Mutating a minibinder against a bacterial DNA glycosylase

The target is a bacterial mismatch-specific DNA glycosylase.

Target sequence: MLDDILDHHLNIVFCGTAAGAVSAKRNQYYAGPGNKFWPTLYKIGLTPRLLSPSEYRSVGQYGIGLTDVVKGQSGSDADIDFKSSNPQVLREKMLHYQPKILAFNGKKSAQVFLGKTRIALGLQTDMIGKTQLVVLPSTSGAANGFWQESTWFELAGLLDI

Starting binder sequence: MRKLTSSERKLRQARRMLRRARARGASSSELRAIRAAVRRLEKAKSEDEKARIIYELRAAFRRILR

Folding the sequences together gives this model.
């Protein structure tokens, strides 16, 4: 039940697979325990202070948007029915708002959206119009063993071009 | 290269922004402000202070880009 945070002229829209169980219950993006999303945005210089998950509606003032590949479902990737999802909906949103970057928080969201079984972290050759696509290591606590902060810093650096 | 610290990454990005601001014809006052922010980042001790400085610098640089 998490609504998108989208507007025109955004620098980065972050996109996960679907809201996690805690995030869905609290109606707040990336609210799960151990999720590194909010601390990481601050650490890499995309927000002026550490935001709590309850402040997610304010990210638009920092040029940041939020969405997911799958809306209307929640939980871990194992809980999600991807056959019922429609990646074309997200593609149409990106064509409408044209953010500079669509950044996938985790490989799974990018794989589902792009229809690819293998995908590398970082900047992709695929684009949506002028919107660049970036794949990031997931901020989920379940992904701690695969965490790679450097890719998140590289994301912020793309805005300095 | 091995692993850069968060502080090292911030500083490299700040210096890159200064070079790009110059290349894009930023005014003398804009360049002085960016250089001052880079110096503040070099002297900052806490990660909190560094995060705030890089945010302010990135925001200012974005206004130059248009």
């Amino acid at each position: 039940m998490l609504d998108d945070i989208l507007d025109h002229h955004l620098n980065i829209v972050f996109c996960g697979t679907a809201a996690g169980a805690v995030s869905a219950k609290r109606n707040q993006y990336y609210a799960g325990p151990g999720n590194k999303f909010w601390p990481t945005l601050y650490k890499i210089g995309l927000t002026p202070r550490l935001l709590s998950p309850s402040e997610y509606r304010s990210v638009g003032q920092y040029g940041i948007g939020l969405t997911d590949v799958v809306k209307g479902q929640s939980g871990s990737d194992a809980d999600i029915d991807f056959k019922s999802s429609n990646p074309q909906v997200l593609r149409e949103k990106m064509l409408h708002y044209q953010p500079k970057i669509l950044a996938f928080n985790g490989k799974k969201s990018a794989q589902v959206f792009l229809g690819k079984t293998r995908i590398a972290l970082g900047l992709q050759t695929d684009m949506i119009g002028k919107t660049q696509l970036v794949v990031l290591p997931s901020t989920s606590g379940a992904a701690n063993g695969f965490w790679q902060e450097s890719t998140w810093f590289e994301l912020a650096g793309l805005l300095d071009i | 290269m091995r692993k850069l610290t968060s502080s090292e990454r911030k500083l490299r990005q700040a210096r890159r922004m200064l070079r790009r601001a110059r290349a894009r014809g930023a005014s003398s006052s804009e360049l002085r402000a960016i250089r001052a922010a880079v110096r503040r980042l070099e002297k900052a001790k806490s990660e909190d202070e560094k995060a705030r400085i890089i945010y302010e610098l990135r925001a200012a640089f974005r206004r130059i880009l248009r």

All target–binder complexes here are computed models, and the binding outcomes drawn from them are predictions, not measurements.

The first mutant combines M17F and Y55F. In the starting binder, M17 on helix 1 rests against target D160, while Y55 on helix 3 lies along the target loop of G45, L46, T47 and P48. The pair is expected to reduce affinity sharply, and no reliable complex emerges. Either the bulkier residue at 17 or the loss of the tyrosine hydroxyl could be responsible. The starting design remains the incumbent, the best so far.

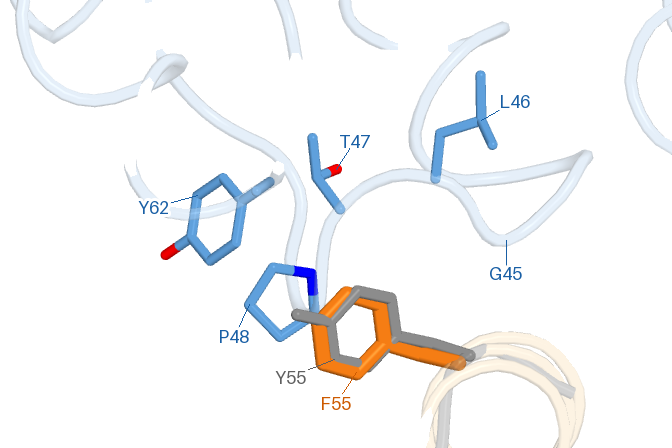
Y55F beside target G45 to P48 and Y62, with the old side chain gray, the new one orange and target residues blue. These views use one predicted model apiece and draw its polar contacts as dashes; the discussion ignores those that don't recur across predictions.

S6A removes a helix 1 hydroxyl from a residue touching target F153, and Y55K replaces the ring on the loop with a charged chain. By the model, this mutant is far less likely to bind. Its placement is uncertain, though lysine would plausibly cover the loop less well than a flat ring.

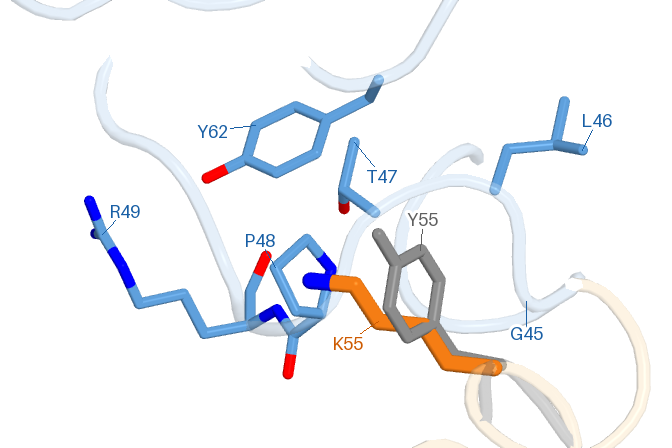
Y55K, overlaid on the earlier pose, near target G45 to R49 and Y62.

Binder Q13 hydrogen-bonds to the backbone of target F153. Q13V is paired with Y55D, again at the loop contact. A large reduction in affinity is expected, with no dependable binding geometry. Valine has no side-chain hydrogen bond to offer, and aspartate is short and costly to bury, so both are suspects.

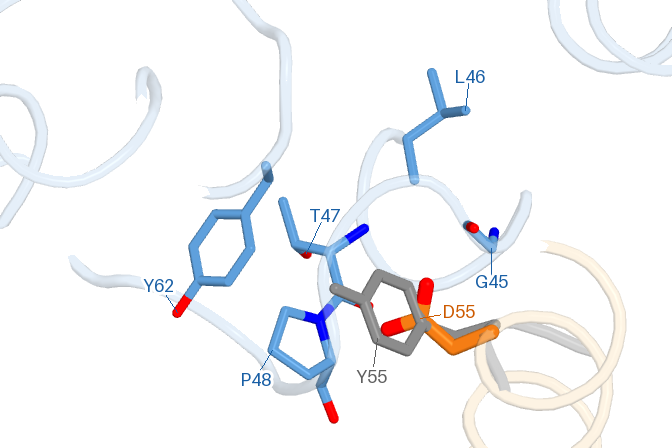
Y55D, overlaid on the earlier pose, near target G45 to P48 and Y62.

D48N alters a helix 3 residue that leans on target Y42 and hydrogen-bonds to it through both backbone and side chain. The mutation is expected to reduce affinity. Only the backbone bond survives, which suggests that the carboxylate is a better partner for the tyrosine than a neutral amide.

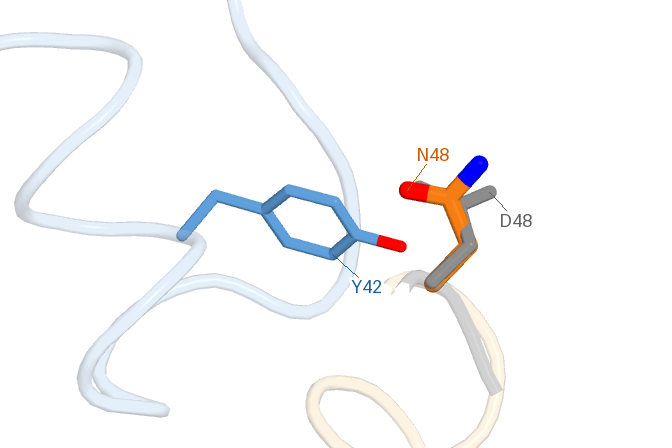
D48N beside target Y42.

K10E and F61M come next. On helix 1, K10 hydrogen-bonds to the backbone of target K43 and touches F153; on helix 3, F61 meets target D160. The model makes this mutant much less likely to bind. E10 still touches F153 but loses the bond, as befits a carboxylate that cannot donate to a backbone carbonyl, and M61 finds no lasting partner. A new salt bridge from binder R9 to target E149 apparently does not compensate.

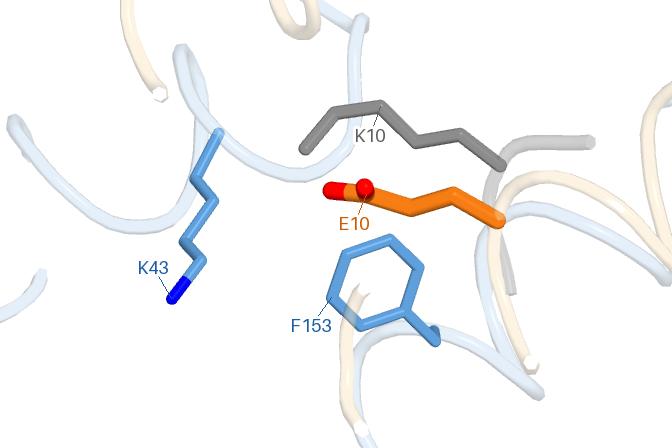
K10E beside target K43 and F153.

Q13K changes the binder residue bonded to the target's F153 backbone, while R20A shortens a helix 1 side chain touching target I161. Expected affinity falls steeply. With no trustworthy complex to inspect, the two effects cannot be separated.

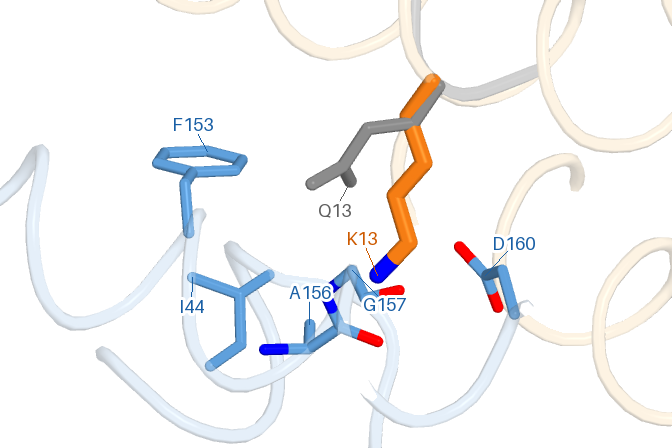
Q13K, overlaid on the earlier pose, near target F153, A156, G157 and D160.

K10Q puts a neutral amide in place of the lysine that reaches target K43 and F153. It is expected to enhance affinity, and the mutant becomes the incumbent. Q10 keeps both interactions. Binder S6 now touches target K43 and hydrogen-bonds to E149, and binder Q13 settles against F153. Glutamine probably preserves the backbone bond without holding a positive charge beside the target's lysine.

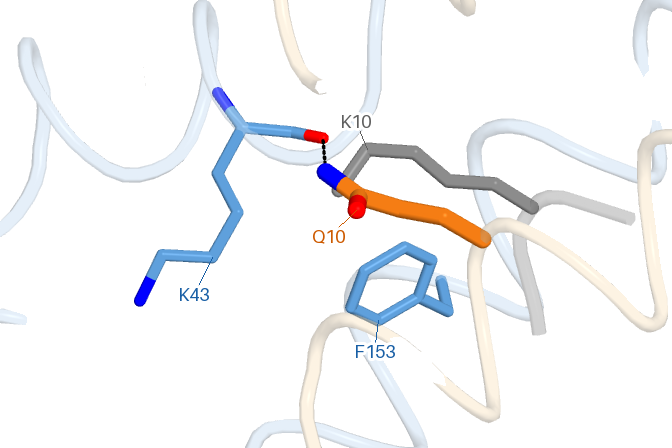
K10Q beside target K43 and F153.

Q10H offers a ring for the same K43 bond and F153 contact. The mutant is far less likely to bind than the incumbent, by the model. H10 retains both interactions, but binder S6, Q13 and L65 lose their packing against target K43, F153 and I161, respectively. The rigid ring may disturb how the binder sits.

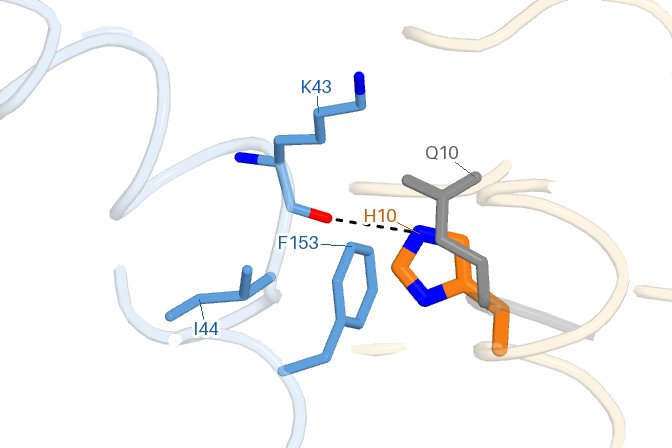
Q10H among target K43, I44 and F153.

Q13W and A51M enlarge two binder residues: Q13, which now both bonds to and rests on target F153, and A51, which sits against target Y42 from helix 3. Together they are expected to reduce affinity greatly. No convincing complex forms, and crowding at either site is a possible cause.

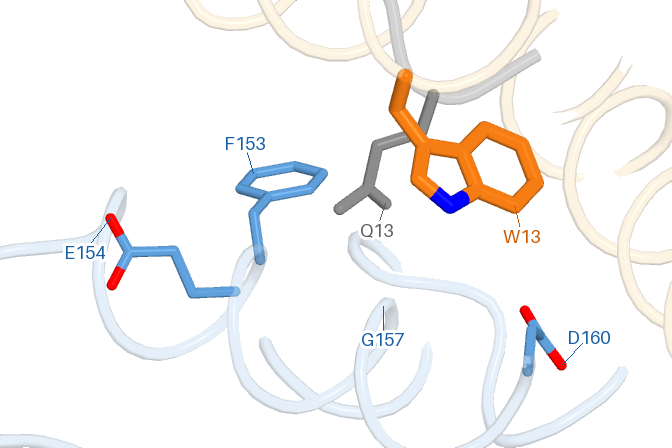
Q13W near target F153, E154, G157 and D160.

Q10M, at the contact with target K43 and F153, is combined with R58K. Binder R58, on helix 3, hydrogen-bonds to the backbone of target I44, touches G45 and A156, and forms a salt bridge with D160. Binding becomes much less likely in the model. M10 still touches its neighbors and K58 keeps the salt bridge, but both backbone bonds disappear. Packing and charge alone seem insufficient.

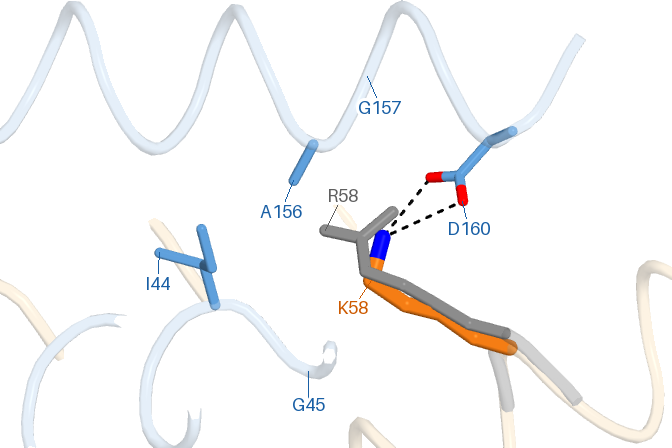
R58K among target I44, G45, A156 and D160.

Q10A and R58V shorten the same two binder residues, which bond to the backbone at target K43 and I44. Again a steep reduction in affinity is expected. A10 only grazes target F153, and V58 touches G45 and I161 with no polar interaction. Binder R20 picks up a salt bridge to target D160, but Q13 loses its hold on F153. The small side chains probably cannot anchor the helices.

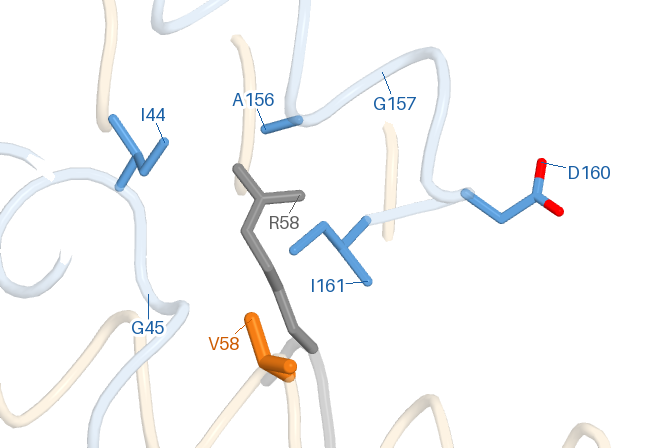
R58V among target I44, G45, D160 and I161.

R9L changes a helix 1 residue lying on target S150 and F153, and L65F changes one on helix 3 touching target I161. By the model, this mutant is more likely to bind, and it becomes the incumbent, with Q10 retained. L9 covers target E149 as well as S150 and F153, whereas F65 has no persistent contact. Elsewhere, binder R16 forms a salt bridge with target E154, R24 bonds to the I161 backbone, and F61 also reaches I161. Leucine plausibly suits the aromatic face of F153, but neither mutation is tested alone.

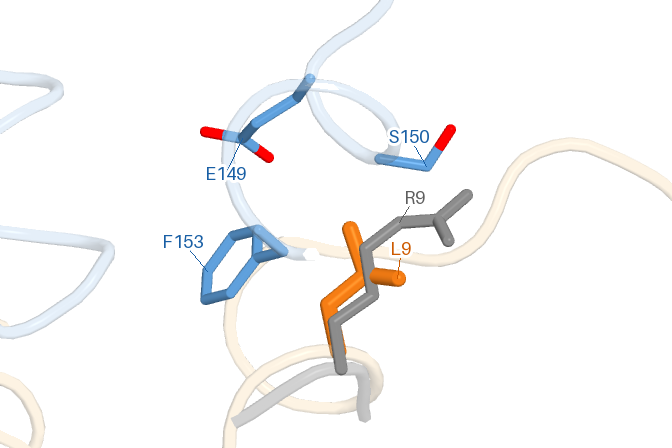
R9L against target E149, S150 and F153.

Q10N shortens by one methylene the amide that meets target K43 and F153. Affinity is expected to drop substantially. N10 keeps both interactions, and only the contact between binder L9 and target E149 is lost. The contacts hardly explain so large an effect, though shorter reach may strain the fit.

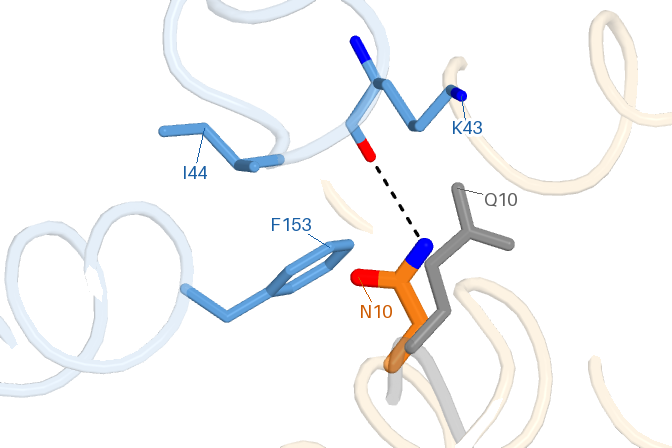
Q10N among target K43, I44 and F153.

Q10L and A51L place leucines at the binder's K43-bonding position and its small contact with target Y42. The model rates binding far less likely and gives no reliable arrangement. Leucine cannot supply the bond at 10 and may be too large at 51.

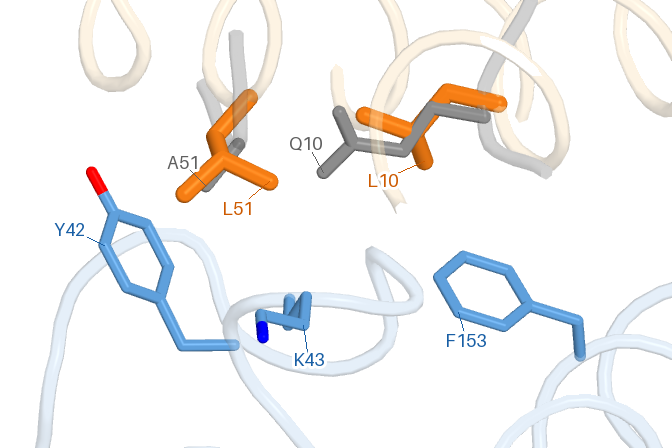
Q10L and A51L near target Y42, K43 and F153.

R52Y replaces a helix 3 residue resting on target Y42, and R58P replaces the arginine linking target I44 and D160. A severe reduction in affinity is expected, with no credible complex. Proline removes the guanidinium and may also distort the helix; the tyrosine's share is unknown.

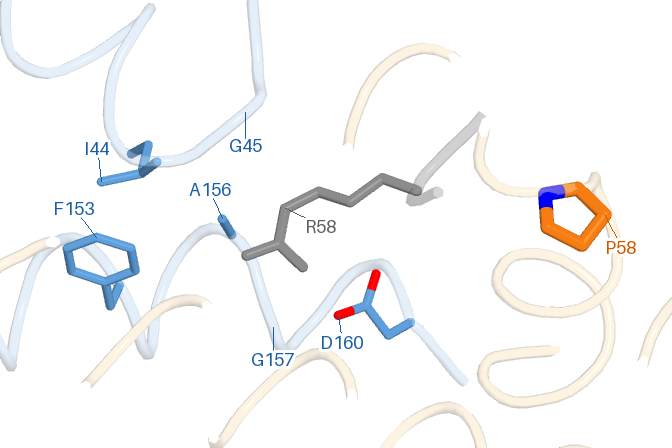
R58P, overlaid on the earlier pose, near target I44, G45, A156 and D160.

I54L reshapes a helix 3 residue that only brushes target K43, I44 and G45. Expected affinity is essentially unchanged, so the incumbent stays. L54 sits more closely on I44 and G45, and binder E47 gains a salt bridge with target K43. Extra contacts need not bring a net gain.

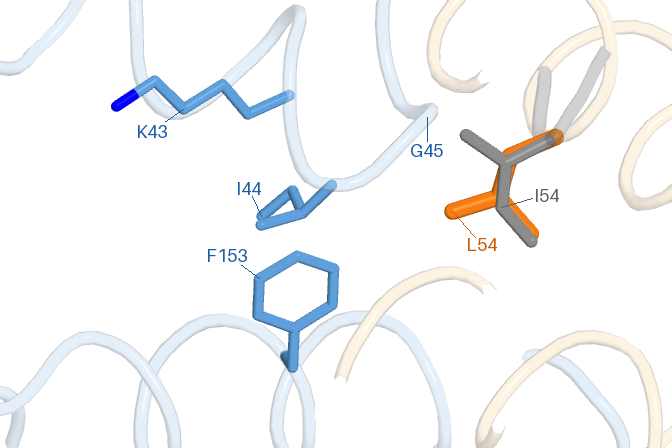
I54L near target K43, I44, G45 and F153.

R20K changes a binder residue that, in the incumbent, hydrogen-bonds to the backbone of target D160. The mutant is about as likely to bind, by the model, and is not adopted. K20 makes the same bond, suggesting that either long, basic donor serves.

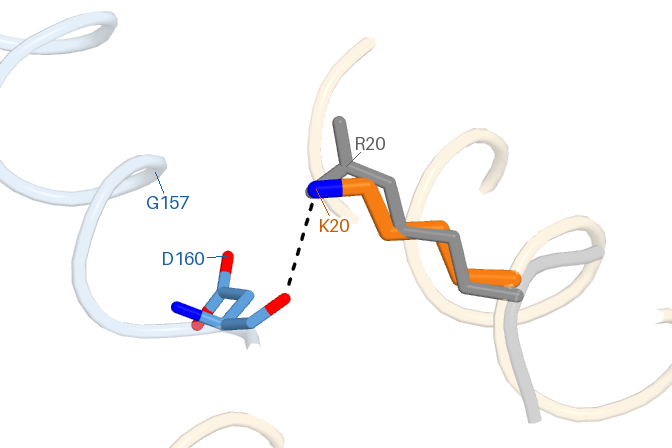
R20K near target G157 and D160.

The best design overall carries R9L, K10Q and L65F. It has a confidently modeled interface and is expected to bind more tightly than the starting design.

Final binder sequence: MRKLTSSELQLRQARRMLRRARARGASSSELRAIRAAVRRLEKAKSEDEKARIIYELRAAFRRIFR

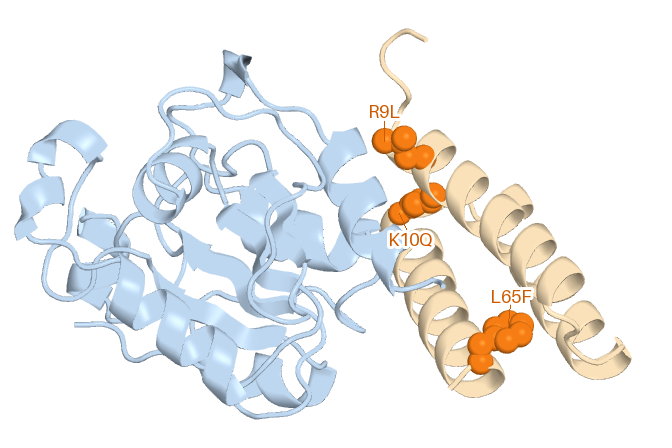
The final complex, with the target pale blue, the binder pale orange and the mutated side chains as orange spheres.

The predictions favor a binder whose helix 1 gathers around target F153 while helix 3 covers Y42 and the G45 to P48 loop. Binder position 10 has the clearest preference: a long, slender hydrogen-bond donor to the target's K43 backbone, with glutamine ahead of lysine. Histidine and asparagine fare poorly despite keeping that bond. At binder position 48, aspartate is favored over asparagine for target Y42. Leucine at 9, against target F153, is favored together with phenylalanine at 65.

The predictions also favor keeping binder Q13 for the F153 backbone, a small A51 against Y42, Y55 on the loop, and R58 between I44 and D160, although these positions are changed only in double mutants. Binder position 20 accepts either arginine or lysine, and 54 either isoleucine or leucine. The changes to avoid are those that remove the donors to the target's backbone, replace the tyrosine on the loop, or add bulk at close contacts.